Designing a minibinder against a fungal DRBM domain

How does a small protein grip a surface where oily aromatic rings lie among charged arginines and aspartates? Covering the rings shields them from water, but it can also strip water from nearby charges and backbone groups, which then need new partners. This is the problem posed by our target, a DRBM domain-containing protein from Pleosporales. The structures here come from modelling, and every effect on binding is a prediction drawn from those models rather than a measurement.

Target sequence: MATREPWTARLRDHCLARRLGEPSYQDVSDRRGGRTAWSTVAVVNGSRYAARFWYDGAYMEQAKEDAAEIALRNLTGYTDPTVEPPQRATTEPP

Starting design: QYFTIDEEDWSFVMYRRFRKKDGREYTIYLYRDKYADDDDDDDGNYAVEIRDENDNPVLILNPAEARAHYRAFNPREIIEEFARLLESL

Structure prediction before any mutation:
């Protein structure tokens, strides 16, 4: 029974465990070269985490998953293999 | 005459912006053949287009050409493989 949880569910569980509040998602669009592409920003405890890719509108669920993955990786201090250390991964004091 | 990405034959899938170390910016587009067999998606039928900052195509690869440069099945990972290739140039 190898069922992989969606990144959105994993992010929500993390936020619950850490008392960060429920994540929210904001759709964004880009009109480049006559095409409309879509992406998503995950918002967690006031921090914004943009998906890395821009998608055709039929793939908005994947855009949300992308944003959730980025958010969770940043919140846990883990990044992609071409890694730069997270700059202020969780909270930024004023 | 020329291989081109047109809307009649190709569906846009996703793109990523990519900035090389020298500061030049590119956008890597992935397209799927609209006529590809839906049951035959294990390797994908993806065309790849790379455009410069001025939205000019600098590389267009049909699926056979593109396959020479990636092993991933996941579209995001495919684009990442091209980003790494582009950085090495």
């Amino acid at each position: 029974m190898a069922t992989r949880e969606p990144w959105t569910a994993r992010l929500r569980d993390h936020c619950l465990a850490r008392r960060l509040g429920e994540p929210s998602y904001q759709d964004v669009s880009d009109r480049r070269g006559g095409r409309t592409a879509w992406s998503t920003v995950a918002v967690v405890n006031g921090s914004r985490y943009a998906a890395r890719f821009w998608y055709d509108g039929a793939y908005m669920e994947q855009a949300k998953e992308d944003a959730a993955e980025i958010a969770l990786r940043n919140l846990t201090g883990y990044t992609d293999p071409t890694v730069e250390p997270p700059q202020r991964a969780t909270t930024e004091p004023p | 005459q020329y291989f081109t990405i047109d809307e009649e034959d190709w569906s846009f899938v996703m793109y990523r912006r990519f900035r090389k170390k020298d500061g030049r910016e590119y956008t890597i587009y992935l397209y799927r053949d609209k006529y590809a067999d839906d049951d035959d998606d294990d390797d994908g039928n993806y065309a790849v287009e790379i455009r410069d900052e001025n939205d000019n195509p600098v590389l267009i690869l049909n699926p056979a050409e593109a396959r020479a440069h990636y092993r991933a099945f996941n579209p995001r990972e495919i684009i990442e493989e091209f980003a790494r290739l582009l950085e090495s140039l």

The 89-residue binder begins with its first strand hydrogen-bonded, backbone to backbone, to target Trp54 and Asp56, while its second helix lies over target Phe53. Each candidate is made from the working design, the best so far, and compared with it.

What does Phe12→Leu do in the binder's first strand? It gives a far poorer predicted binder. The phenylalanine rests against target Arg35, Ala37, Tyr55 and Asp56, and with leucine the complex cannot be modelled reliably. A smaller, branched side chain may be unable to cover what the flat ring covers.

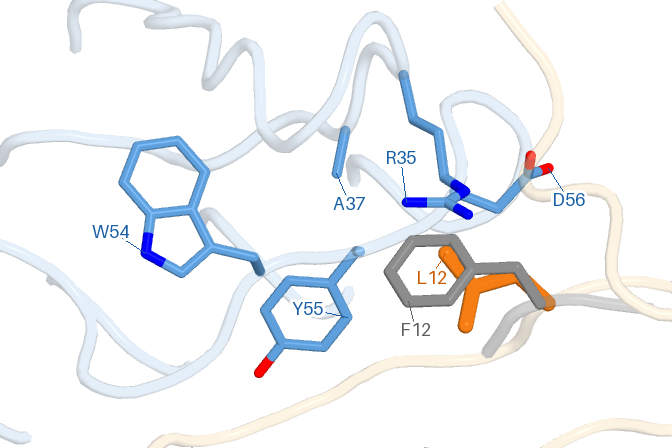
Phe12→Leu near target Arg35, Ala37, Tyr55 and Asp56, with the old side chain gray, the new one orange and target residues blue. Throughout, dashed lines are the polar contacts of just the one model drawn; the text counts only contacts that most of the models share.

And Phe12→Met? This too is a far poorer predicted binder, with no dependable placement on the target. Methionine is nonpolar and flexible, so oiliness alone seems insufficient here.

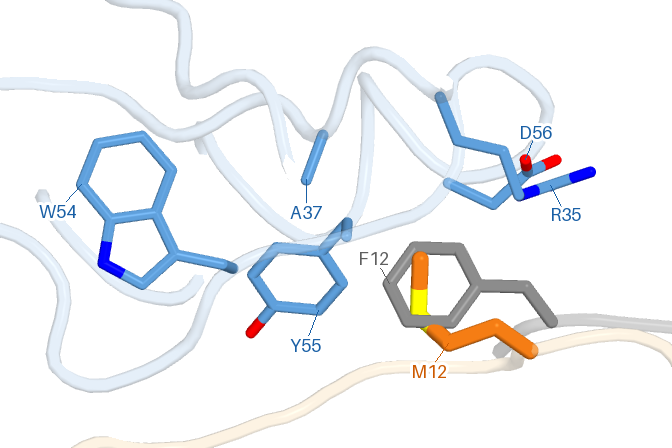
Phe12→Met beside target Arg35, Ala37, Tyr55 and Asp56.

How does the binder respond to Met14→Ile/Tyr15→Gln/Ile79→Val? The candidate is a much poorer predicted binder. Beforehand, Met14 touches target Phe53 and Tyr55, Tyr15 lies against target Ala37 and Trp54 and hydrogen-bonds to target Asp30, and helix residue Ile79 meets target Phe53. Afterwards the docking is uncertain, and the loss cannot be assigned to any one mutation.

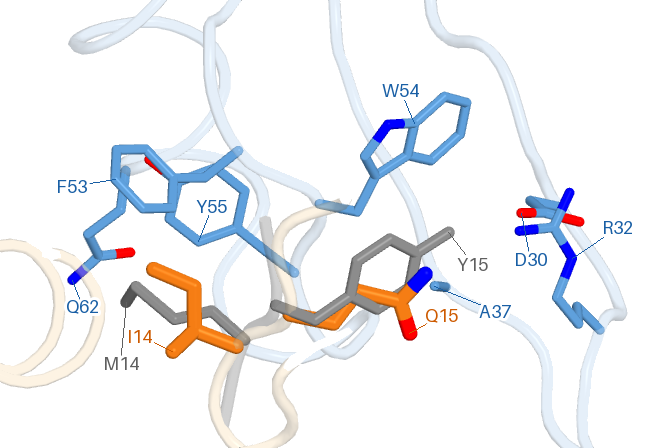
Met14→Ile and Tyr15→Gln with target Asp30, Ala37, Phe53, Trp54 and Tyr55.

What about Ser88→Glu, at the end of the binder's second helix? Predicted binding is essentially unchanged. Neither residue keeps contact with the target, so the added charge probably just faces water. The starting sequence remains the working design.

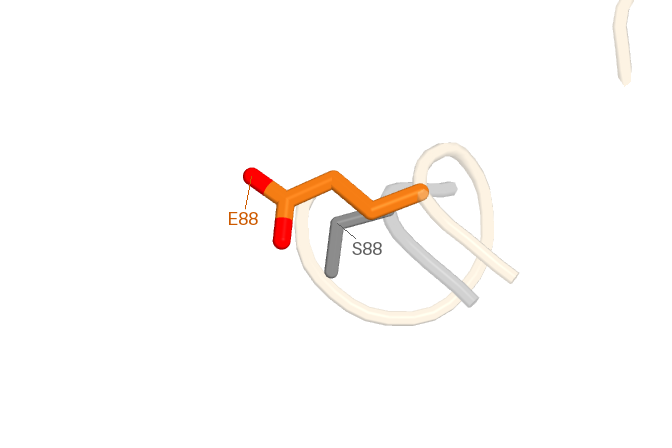
Ser88→Glu, with no target residue near enough to draw.

What follows from Arg16→Tyr in the binder's first strand? The result is a better predicted binder. Both side chains lie against target Arg52 and Phe53, but the arginine puts one positive charge beside another. Tyrosine plausibly relieves that repulsion while offering a ring that suits both neighbors. Binder Asp55 also gains a salt bridge with target Arg32. This candidate becomes the working design.

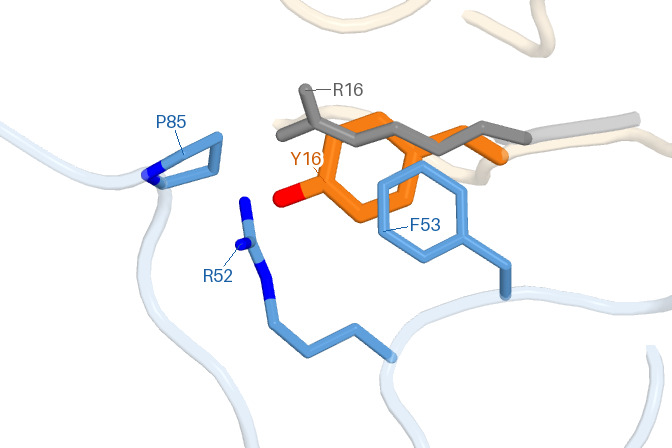
Arg16→Tyr beside target Arg52 and Phe53.

Where does Val13→Ala/Phe18→Tyr/Arg76→Gln lead? It leads to a poorer predicted binder. Binder Ala13 keeps the backbone bond to target Asp56 but loses valine's contact with target Tyr59. In the helix, Gln76 still touches target Phe53, giving up both a salt bridge to target Glu69 and an unfavorable closeness to target Arg52. Binder position 18 stays off the interface. Either lost contact could account for the decline.

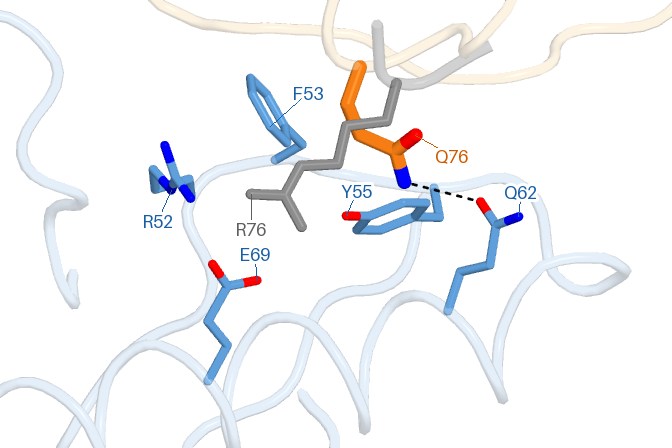
Arg76→Gln among target Arg52, Phe53 and Glu69.

What happens with Phe18→Trp/Arg32→Ile/Glu80→Gln in the binder? It is a comparable predicted binder, and the working design stays. The two strand positions have no lasting target contact before or after. In the helix, Gln80 still meets target Phe53 but loses glutamate's salt bridge to target Arg52, and the bridge from binder Asp55 to target Arg32 also goes. These ion pairs may contribute little, unless the other mutations compensate.

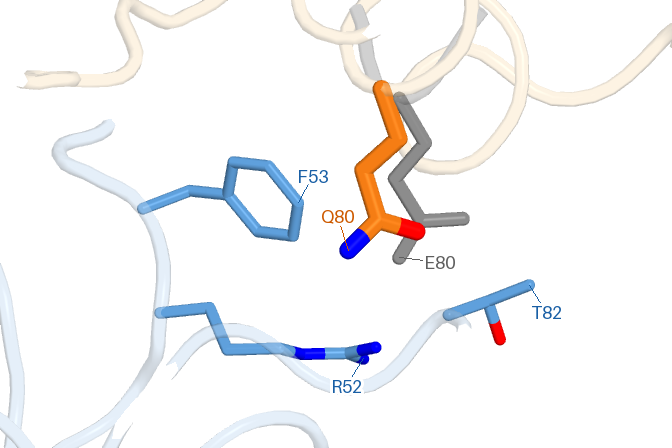
Glu80→Gln near target Arg52 and Phe53.

How does Phe12→Gln fare? It makes a far poorer predicted binder, whose position on the target is unresolved. A polar amide presumably cannot replace the binder ring's broad contact with target Ala37, Tyr55 and their neighbors.

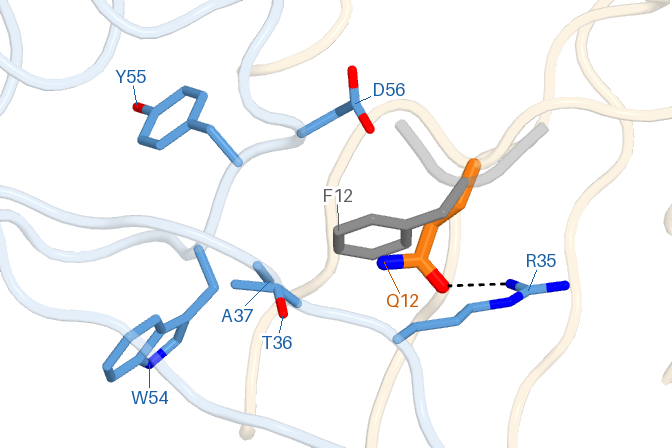
Phe12→Gln with target Arg35, Ala37, Tyr55 and Asp56.

What comes of Tyr15→Leu in the same strand? This is a better predicted binder. Leucine keeps the backbone bond and side-chain contact with target Trp54, while giving up the hydrogen bond to target Asp30 and the contact with target Ala37. Those losses do not explain a gain, though a compact nonpolar group may sit more comfortably against the tryptophan. Leu15 joins Tyr16 in the working design.

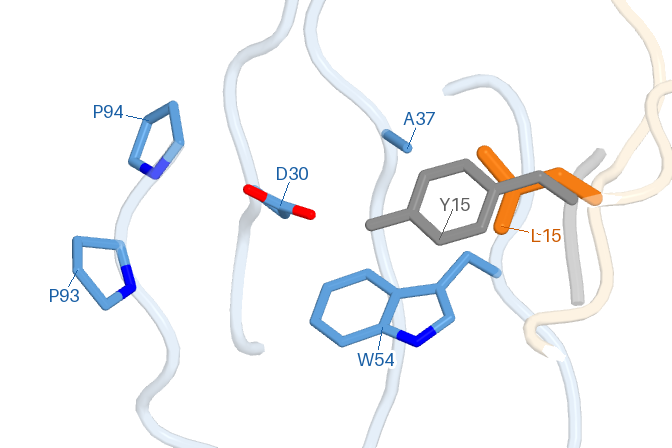
Tyr15→Leu beside target Asp30, Ala37 and Trp54.

What does Phe12→Met do on this new background? Again it is a poorer predicted binder, though by less than before. This time the complex can be modelled: methionine reaches target Ala37 and Asp56 but misses target Arg35 and Tyr55. That suggests the binder's ring is valuable for spanning the whole patch.

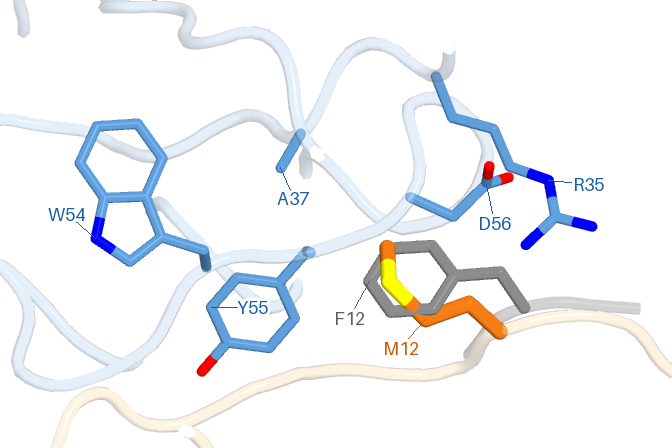
Phe12→Met near target Arg35, Ala37, Tyr55 and Asp56.

What is the effect of Arg76→Leu in the binder's second helix? A far poorer predicted binder results. Leucine still touches target Phe53 and removes the like charge near target Arg52, but it cannot form the salt bridge with target Glu69. Binder Glu7 also parts from target Arg35. Arginine's long reach and charged tip seem to offer something that nonpolar contact alone does not.

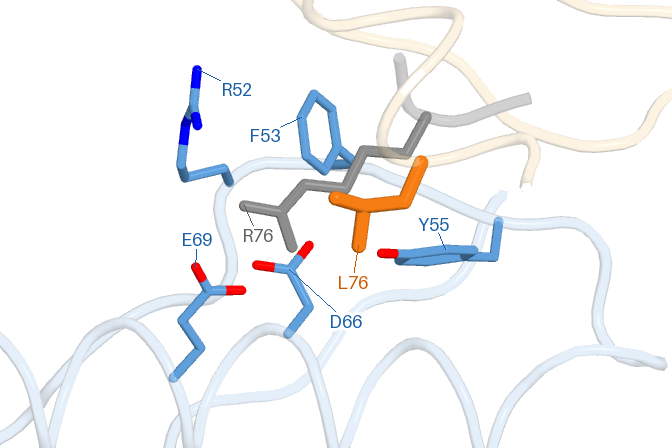
Arg76→Leu with target Arg52, Phe53, Asp66 and Glu69.

How about Phe18→Leu/Arg19→Val/Leu86→Ile? The candidate is neither a better nor a poorer predicted binder, and it is not kept. None of these binder positions holds onto the target, before or after. The contact between binder Glu7 and target Arg35 disappears here too, so it probably matters little.

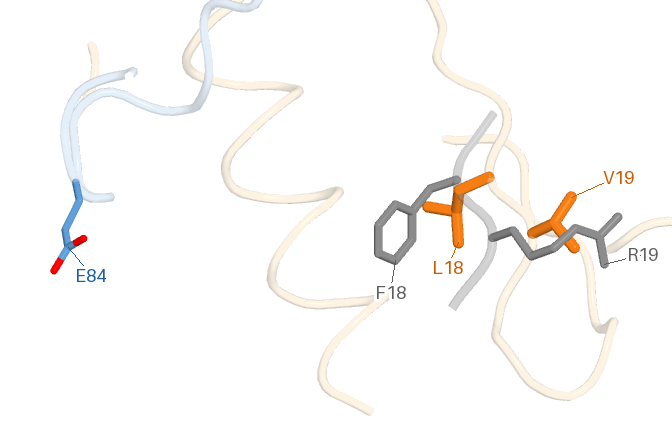
Phe18→Leu and Arg19→Val, with target Glu84.

What does Ile79→Pro bring to the second helix? It yields a much poorer predicted binder. Position 79 loses its contact with target Phe53 and the binder shifts. Binder Pro75 now meets that ring, while binder Arg76 leaves it and binder Tyr16 leaves target Arg52. Proline lacks the backbone hydrogen a helix needs, so distortion may add to the cost of removing isoleucine.

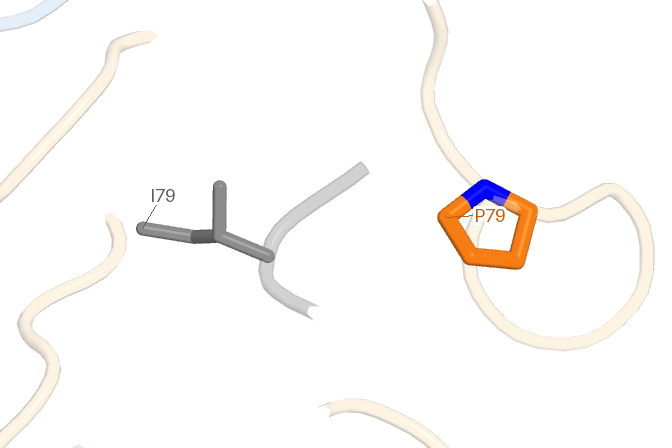
Ile79→Pro, with the old binder laid onto the new pose and no target residue close enough to draw.

How does Leu15→Met compare with the working design? It is a poorer predicted binder. Both binder residues make the backbone bond to target Trp54 and lie against its side chain, so the contacts leave the difference unexplained. Leucine's shape may fit more closely, or the more flexible methionine may pay more to hold still.

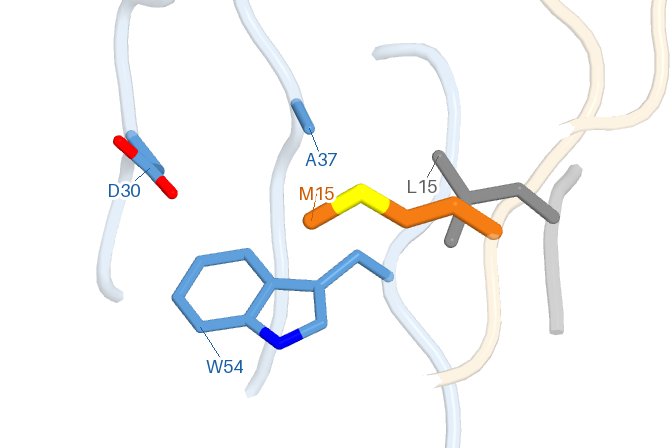
Leu15→Met near target Asp30, Ala37 and Trp54.

And Val13→Glu in the first strand? This mutation also gives a poorer predicted binder. The backbone bond to target Asp56 and the contact with target Tyr59 survive, but the binder moves and its Glu7 loses target Arg35. Valine favors strands and supplies a nonpolar surface, whereas glutamate brings a negative charge near an aspartate, which may unsettle the pairing.

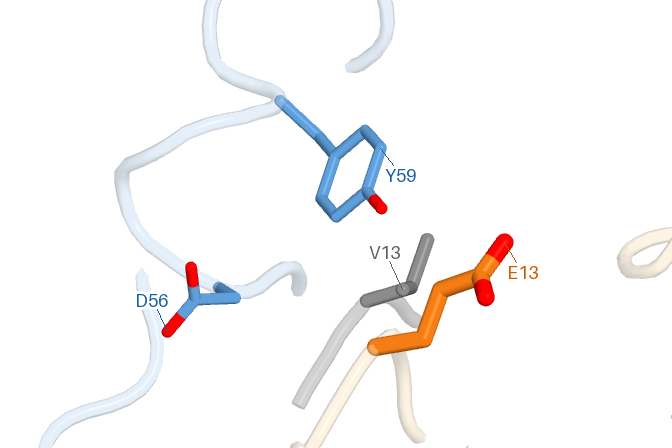
Val13→Glu beside target Asp56 and Tyr59.

What happens with Arg76→Tyr? The candidate is a far poorer predicted binder, and no trustworthy arrangement of the complex emerges. A ring might seem a natural partner for target Phe53, but like leucine it lacks the binder arginine's flexible length and its charge opposite target Glu69.

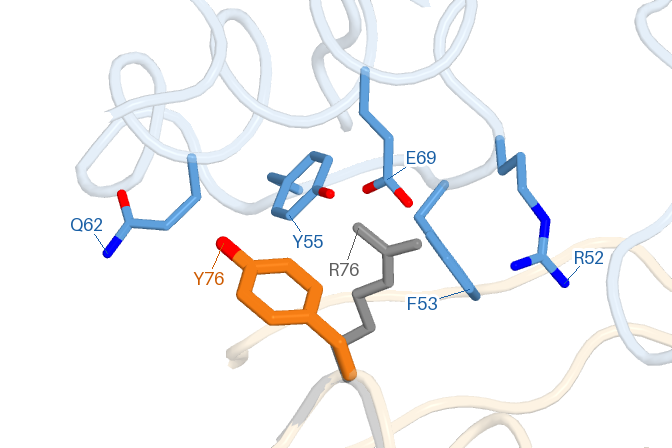
Arg76→Tyr laid onto the earlier design's pose, near target Arg52, Phe53 and Glu69.

Where does Phe12→Leu/Val13→Ala/Arg76→Asp leave the binder? It is a far poorer predicted binder, with no reliable docking. The mutations remove the ring beside target Tyr55, trim the side chain beside target Tyr59 and reverse the charge facing target Glu69. Phe12→Leu was damaging alone in the starting design, but each mutation's share here is unknown.

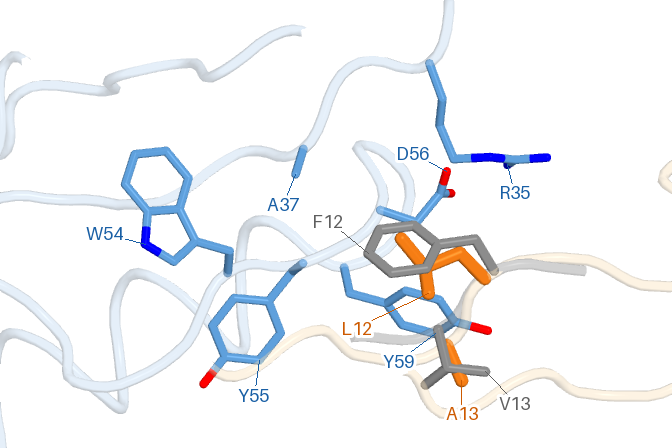
Phe12→Leu and Val13→Ala laid onto the earlier design's pose, with target Arg35, Tyr55, Asp56 and Tyr59.

What about Thr4→Val/Tyr35→Glu/Glu80→Asp? Together they make a better predicted binder. The first two sit in binder loops with no persistent target contact. In the helix, the shorter Asp80 keeps the salt bridge to target Arg52 but no longer touches target Phe53, and binder Glu7 leaves target Arg35. The contacts offer no clear reason for the gain, and no single mutation can be credited. All three enter the working design.

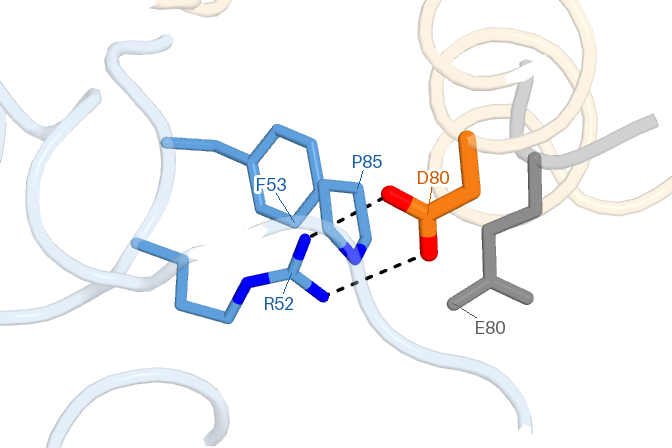
Glu80→Asp beside target Arg52 and Phe53.

What results from Phe12→Ile/Phe18→Leu/Arg76→Ala? This is a far poorer predicted binder, and its placement is uncertain. The binder loses its ring against target Arg35 and Tyr55, along with the long side chain that lay on target Phe53, while Phe18 had no lasting contact to lose. The decline fits the earlier results at positions 12 and 76, though it cannot separate them.

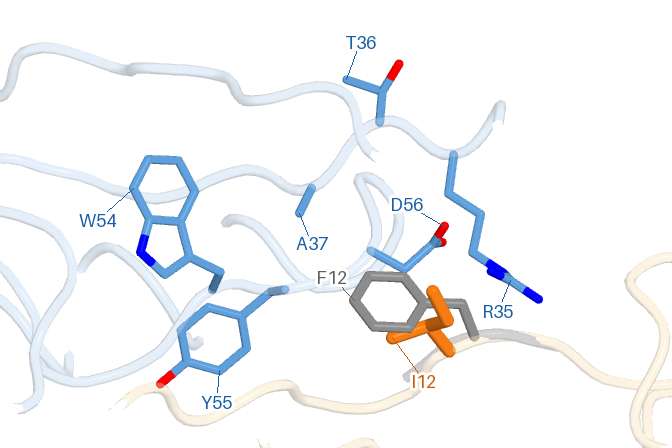
Phe12→Ile laid onto the earlier design's pose, with target Arg35, Ala37, Tyr55 and Asp56.

The best design overall therefore carries Thr4→Val/Tyr15→Leu/Arg16→Tyr/Tyr35→Glu/Glu80→Asp. It is a far better predicted binder than the start, and its interface is modelled with confidence. In that model, binder Tyr16 also hydrogen-bonds to target Arg52, and binder Tyr31 rests against target Arg35.

Final design: QYFVIDEEDWSFVMLYRFRKKDGREYTIYLYRDKEADDDDDDDGNYAVEIRDENDNPVLILNPAEARAHYRAFNPREIIDEFARLLESL

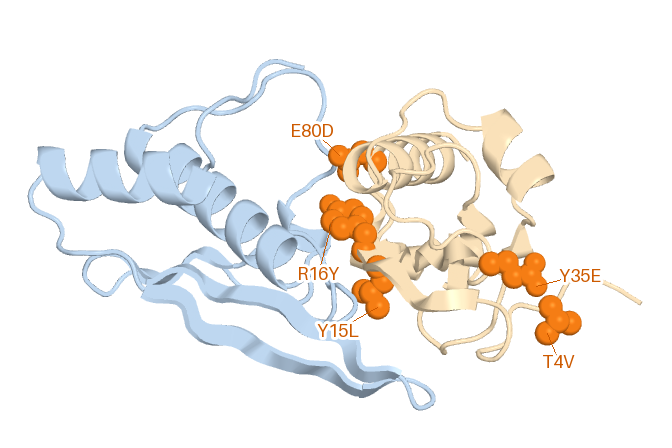
The final complex, with the target pale blue, the binder pale orange and side chains that differ from the start as orange spheres.

So what does this target want? The predictions favor a binder strand paired with the backbone of target Trp54 and Asp56. Along it they favor phenylalanine at 12 to span target Arg35, Ala37, Tyr55 and Asp56, valine at 13 against target Tyr59, leucine at 15 against target Trp54, and tyrosine at 16 beside target Arg52 and Phe53. Met14 stays against target Phe53 and Tyr55, though it was never changed alone.

From the binder's helix, they favor Arg76 and Ile79 over target Phe53. Arginine outperforms the replacements tried, although its salt bridge to target Glu69 is absent from the final model, so charge pairing may not be the whole reason. Asp80 pairs with target Arg52, with weaker evidence that this bridge is needed. The predictions argue against a non-aromatic residue at binder position 12, glutamate at 13, methionine at 15, a positive charge at 16, leucine or tyrosine at 76, and proline at 79.